Fitting a minibinder to a Deinococcus dehydratase

A tyrosine, with its broad ring and polar tip, stands on a helix beside a strand of the target, 4a-hydroxytetrahydrobiopterin dehydratase from Deinococcus. All structures and binding outcomes here are computational estimates, and none has been measured.

The target sequence is MSYHPYDPRMGHDPSRKLTDGDVQDLKPEGWWGNDGQLSRDFEFGNYLEGVEFARRVALLAEEAGHHPELLVRYRRVRVRYFTYDAGGVTLADIAGARAVNQLWEELRGGGEAQA

The 66-residue binder starts as GLEVPPEKLNSLFFLLMEIYRKHPEEKEKLPDNHPPFRLVREGGRFIVYPSDVAGMKEIVRKFLAQ

A model of the two together, with the target as the first chain:
């Protein structure tokens, strides 16, 4: 079922802007930012691995109905979540970042790694 | 940026991979041979921002016009 320290079901609209403190408490491993953006850089052994990762992030985001900005630059992919209509980072951004971490762990074959 | 129909999104990524393959020196870290691109979702549409490097912008533009 849903996994969140603050439970998005606290009557929260997933598109409601979070405070900076909320973002720091909720952001998953590897992500940086504040109430204005949530980003993570992913590194790859070559360009094509990075493009494939970006493709998979785009597909999971489409299914979730909430999309990050993807910047593919050489062997680095930056994934940036921001909810424009809220003017900041929302629970939907946090959930997206967690899903991207899960994808990252699956693609690296990390059986012991956790999202 | 250039609007990407959802049904062309997967093909766009494969096109971007092919652009890389046309620059075999990309096996080495040659910045001019690794054209960046940015993909965003706005207003229910996918918008791609290809770079000018390696002719990526024109290649992507022609692909999307098909």
């Amino acid at each position: 079922m849903s996994y969140h320290p603050y439970d998005p079901r606290m009557g929260h609209d997933p598109s409601r802007k979070l405070t900076d403190g909320d973002v720091q408490d909720l952001k998953p491993e590897g992500w940086w930012g504040n109430d204005g953006q949530l980003s993570r850089d992913f590194e790859f052994g070559n360009y094509l691995e990075g493009v494939e990762f970006a493709r998979r992030v785009a597909l999971l985001a489409e299914e979730a109905g909430h999309h990050p900005e993807l910047l593919v630059r050489y062997r680095r992919v930056r994934v940036r979540y921001f909810t424009y209509d809220a003017g900041g980072v929302t629970l939907a951004d946090i959930a997206g970042a967690r899903a991207v971490n899960q994808l990252w762990e699956e693609l690296r074959g990390g059986g012991e790694a956790q999202a | 940026g250039l609007e990407v129909p959802p049904e062309k999104l997967n093909s766009l990524f494969f096109l971007l991979m092919e652009i890389y393959r046309k620059h075999p020196e990309e096996k080495e870290k040659l910045p001019d041979n690794h054209p960046p691109f940015r993909l965003v979702r706005e207003g229910g549409r996918f918008i791609v921002y290809p770079s000018d490097v390696a002719g990526m912008k024109e290649i992507v533009r022609k692909f999307l016009a098909q």

Each step changes the parent, meaning the best binder so far, and is judged against it.

Would you keep the F37→H variant or drop it? Drop it; predicted binding suffers. Neither version of this first-strand position gives a reliably placed binder, so contacts cannot explain why.

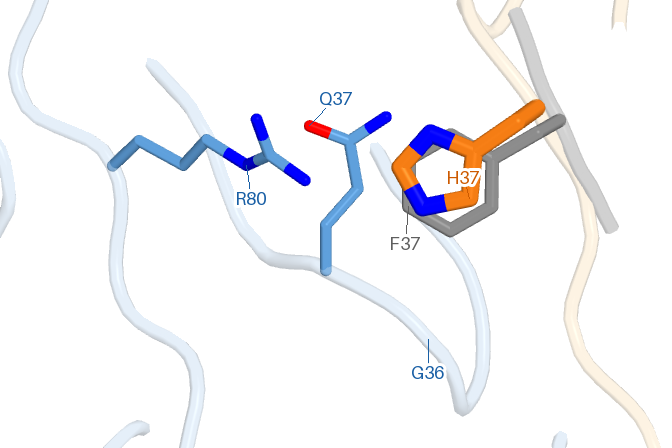
F37→H near target G36, Q37 and R80, with the old binder overlaid on the new pose, the old side chain gray, the new orange and target residues blue. Throughout, dashed lines are the polar contacts of just the one model drawn; a bond that most other predictions lack is treated as absent in the text.

Is P36→I better, worse or a tie? Far better, by prediction, and it becomes the parent. The binder now settles into a definite position, with I36 against target Y47, V72 and Y74 and a backbone hydrogen bond to V72. Proline lacks an amide hydrogen and fits strands poorly, so isoleucine plausibly helps the strands pair while adding nonpolar surface.

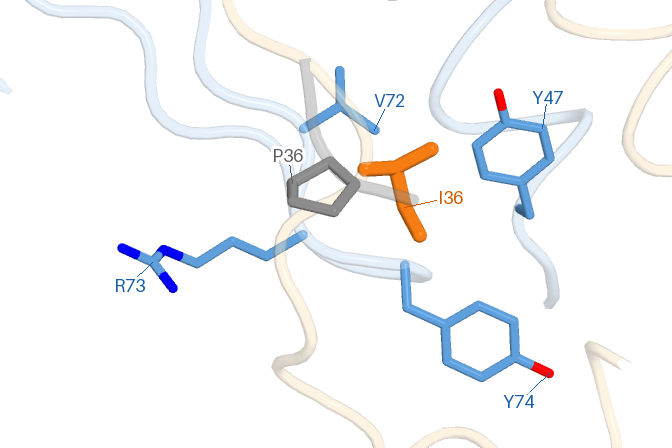
P36→I with target Y47, V72, R73 and Y74.

With R41→E, is binding tightened or loosened? Neither, in the model, and the parent stays. Glutamate loses arginine's hydrogen bond to target H67 but still rests against it, suggesting that the bond is dispensable here.

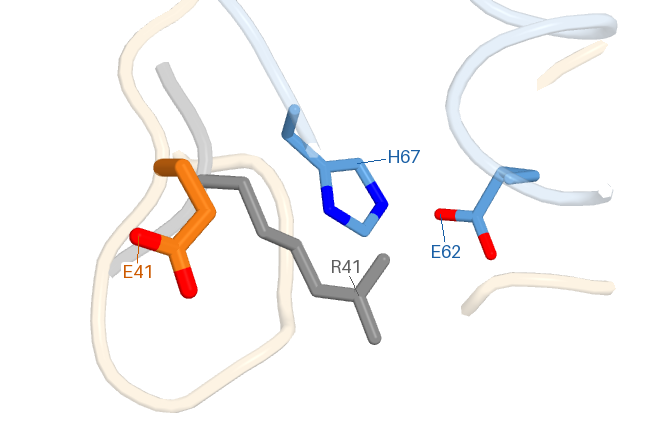
R41→E with target E62 and H67.

Would you keep Y20→F/F46→S? Drop it; predicted binding suffers badly. In the parent, Y20 lies against target Y47 and Y74, and F46 against target H67, whereas the variant has no dependable placement. Losing the hydroxyl at 20, the ring at 46, or both could be responsible.

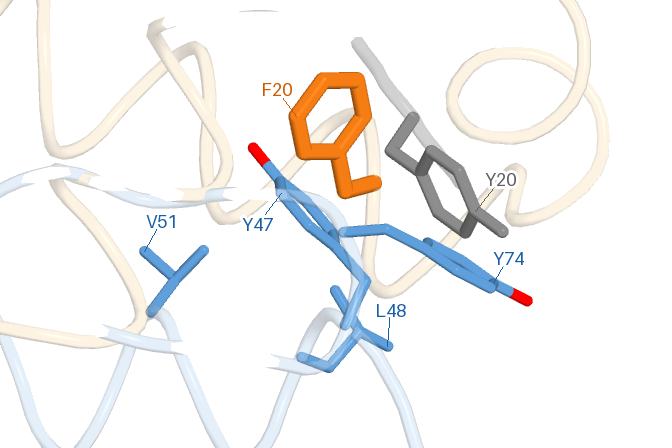
Y20→F overlaid on the parent's pose, with target Y47, L48, V51 and Y74.

How would you tag M17→Q: better, worse or tie? A predicted tie, leaving the parent in place. From the binder's first helix, methionine touches target L48, V51 and E52. Glutamine keeps the nonpolar neighbours and hydrogen-bonds to E52, while binder F37 gains contact with target Y47. These gains may offset the loss of a greasier side chain.

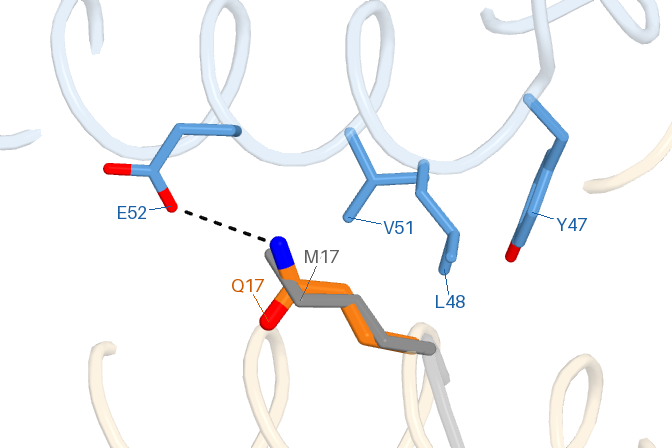
M17→Q with target Y47, L48, V51 and E52.

Does F13→K/F37→M tighten or loosen binding? It loosens it greatly, by prediction, and the binder no longer docks convincingly. The parent's F13 covers target A54, R55 and A58, and its F37 meets target V51 and V72. Lysine probably sits badly beside positive R55, and methionine may replace a flat ring poorly, but their effects cannot be separated.

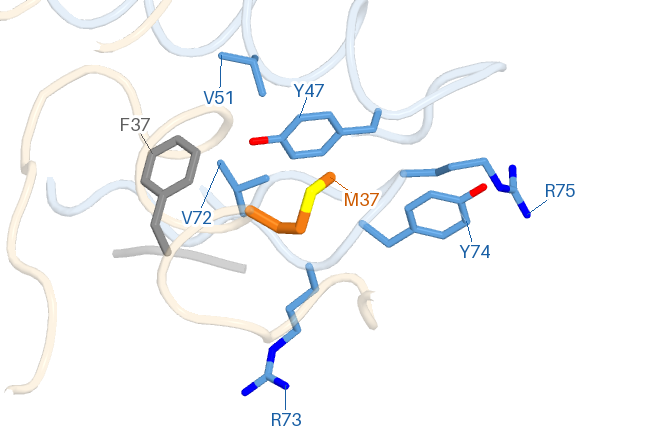
F37→M overlaid on the parent's pose, with target Y47, V51, V72 and Y74.

Should F13→D/R41→G be kept or dropped? Dropped; computed binding suffers heavily, and no trustworthy arrangement remains. Aspartate would put a charge where phenylalanine covers the target's alanines. Glycine removes the side chain that meets target H67 and may slacken the binder's strand. Either could do harm.

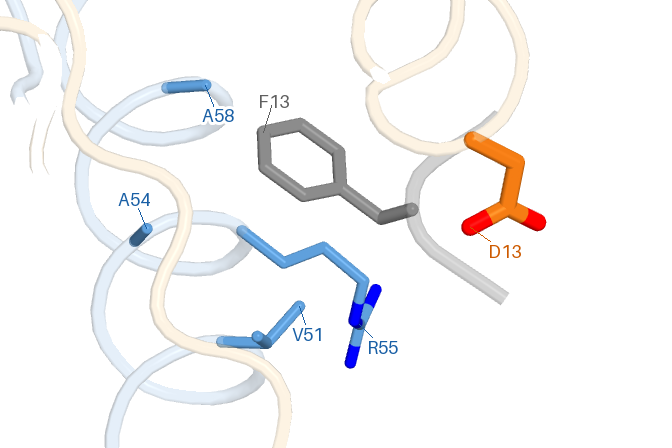
F13→D overlaid on the parent's pose, with target V51, A54, R55 and A58.

Better, worse or tie for N10→D? A tie in the model, so it is not carried forward. The hydrogen bond to target R55 becomes a salt bridge, and binder F37 picks up target Y47. The cost of drawing charges away from water may cancel their attraction.

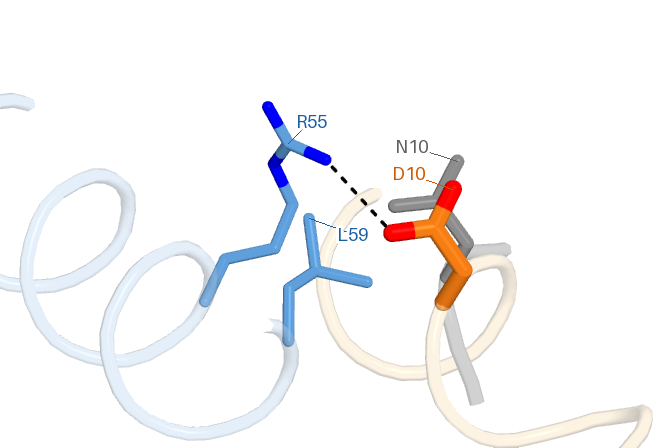
N10→D with target R55 and L59.

With N10→D/R41→E, is binding tightened or loosened? Sharply loosened, the prediction says, although each change alone ties. As before, D10 forms a salt bridge with target R55, and E41 touches target H67 without arginine's hydrogen bond. These contacts do not explain the drop, though the combined negative charge may be unwelcome near target E62 and E69.

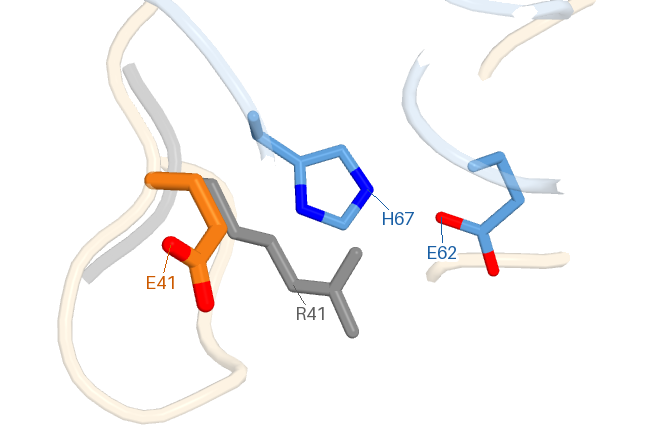
R41→E in the paired variant, with target E62 and H67.

Would you keep P35→V/F46→L or drop it? Keep it; predicted binding improves, and this is the new parent. In the binder's loop, proline only grazes target V72 and R73, whereas valine nestles against L71 and R73. Leucine at 46 preserves the contact with target H67. Binder L9, N10 and K27 gain contacts with target A58, L59 and Y74, respectively. Meanwhile, binder H34 loses its backbone bond to target Y74, I36 loses touch with that tyrosine, and R41 loses its hydrogen bond to H67. The interface seems to resettle, and neither change can take sole credit.

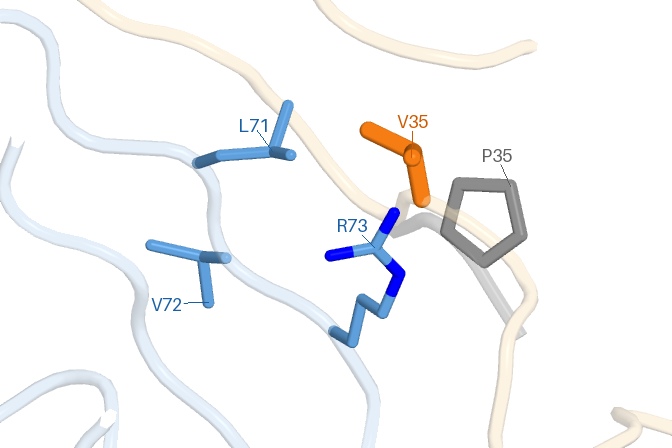
P35→V with target L71, V72 and R73.

Which tag fits F13→Y/F37→W: better, worse or tie? Far worse, as computed. Y13 retains phenylalanine's neighbours, and W37 keeps target V51 and V72 while trading packing against Y47 for a hydrogen bond. However, binder L9, N10 and V35 lose target A58, L59 and R73, respectively. One or both larger rings may prop the surfaces apart.

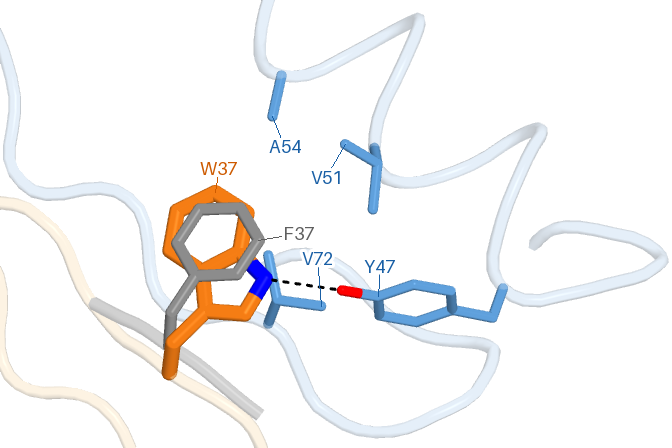
F37→W with target Y47, V51, A54 and V72.

Does K27→F tighten or loosen binding? It tightens it, by the look of the model, and is carried forward. Lysine on the binder's second helix reaches target Y74, while phenylalanine meets both Y47 and Y74, probably a better match for their aromatic faces. Binder E28 and I36 also gain contact with target Y74, and binder F13 with target V51.

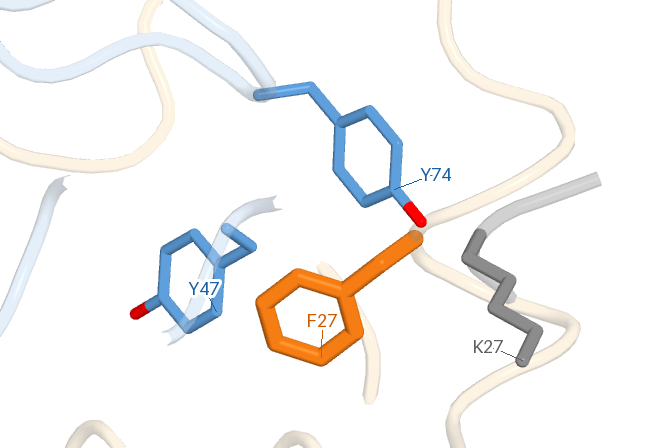
K27→F with target Y47 and Y74.

Keep or drop L16→F/H34→E? Either way; predicted binding hardly shifts, and the parent stands. L16 has a hydrogen bond to target Y47 involving the backbone, whereas F16 merely brushes Y47 and V51. Loop position 34 only skims target V72, R73 and Y74 with either side chain. Binder F13 loses target V51 and F37 loses Y47, at no evident net cost.

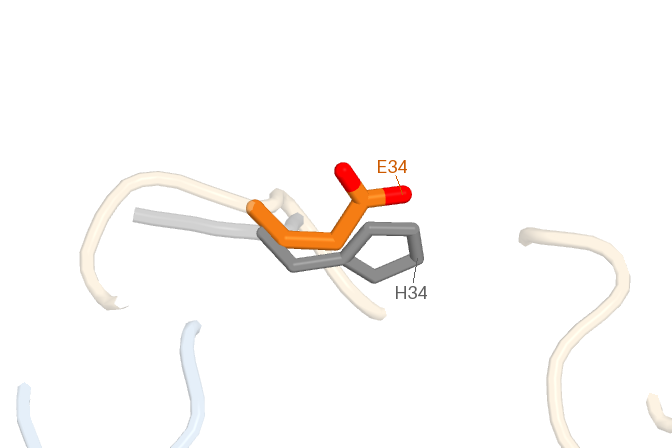
H34→E, with no target residue close enough to draw.

Is R41→N better, worse or a tie? A computed tie, so arginine stays. In this parent it forms a salt bridge with target E62 and a hydrogen bond to H67, while asparagine simply leans on H67. Packing of binder F13 against target V51, and of binder R38 against target E69, also goes. Arginine's polar bonds apparently add little.

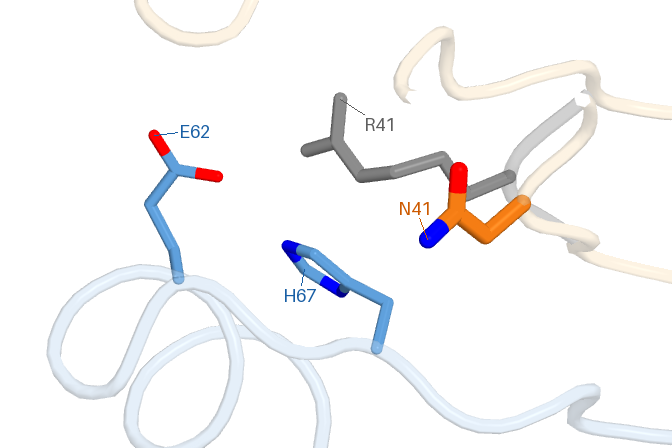
R41→N with target E62 and H67.

With Y20→W, is binding tightened or loosened? Seemingly neither, by prediction, and the parent is retained. Both rings lie against target Y47 and L48, while binder F37 loses touch with Y47. The extra bulk fits but finds no new partner.

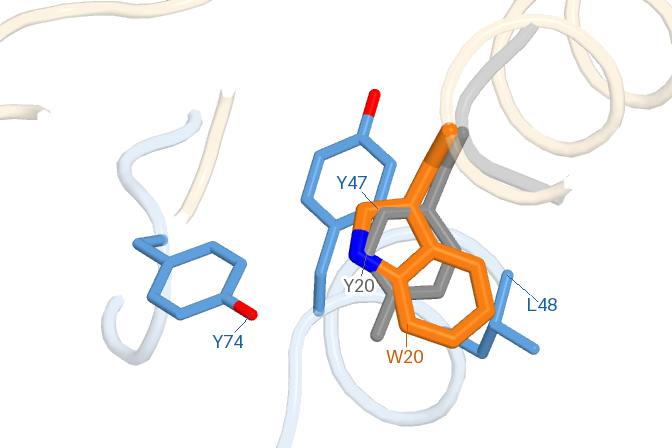
Y20→W with target Y47, L48 and Y74.

Would you keep N10→D/L16→F or drop it? Either way; expected binding is about the same, so the parent remains. D10 swaps a hydrogen bond for a salt bridge with target R55 and still touches L59. F16 gives up the bond to target Y47 for glancing contact, and binder F13 and F37 again lose target V51 and Y47. This agrees with the earlier ties involving these changes.

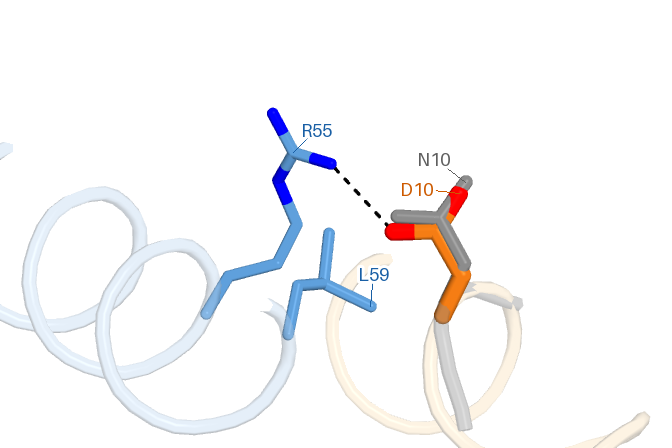
N10→D in the paired variant, with target R55 and L59.

The best design overall carries K27→F/P35→V/P36→I/F46→L. Its interface is modelled with confidence, and its predicted binding is far better than at the start.

Its sequence is GLEVPPEKLNSLFFLLMEIYRKHPEEFEKLPDNHVIFRLVREGGRLIVYPSDVAGMKEIVRKFLAQ

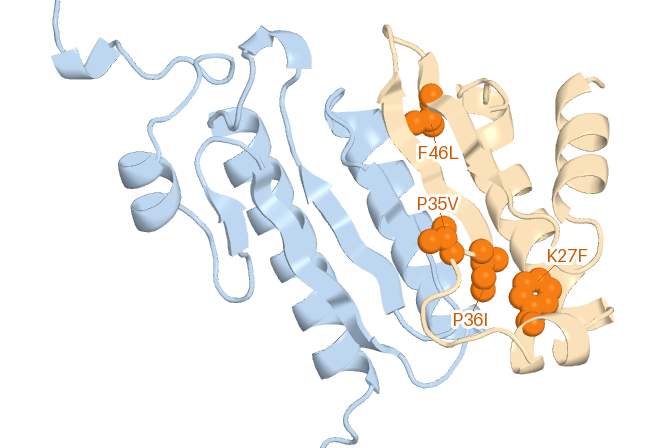
The whole final complex, with the target pale blue, the binder pale orange and side chains that differ from the start as orange spheres.

The predictions favor a binder strand that pairs with the target's, with backbone bonds from binder I36 and F37 to target V72 and from binder L39 to target L70. Isoleucine in place of proline at 36 brings the clearest gain. They also favor nonpolar and aromatic cover for target Y47 and Y74, supplied by binder F27 and I36, with Y20 and F37 joining at Y47. Valine at 35 and leucine at 46 help as a pair. Along the target's helix, binder F13 spans V51, A54, R55 and A58.

Phenylalanine is the safest choice at binder positions 13 and 37, since every variant replacing either fares worse, although most carry a second change. Position 17 accepts glutamine, 20 accepts tryptophan, and salt bridges at 10 or 41 offer no clear advantage. The predictions argue against acidic residues at both 10 and 41, against enlarging the rings at 13 and 37 together, and against pairing phenylalanine at 20 with serine at 46.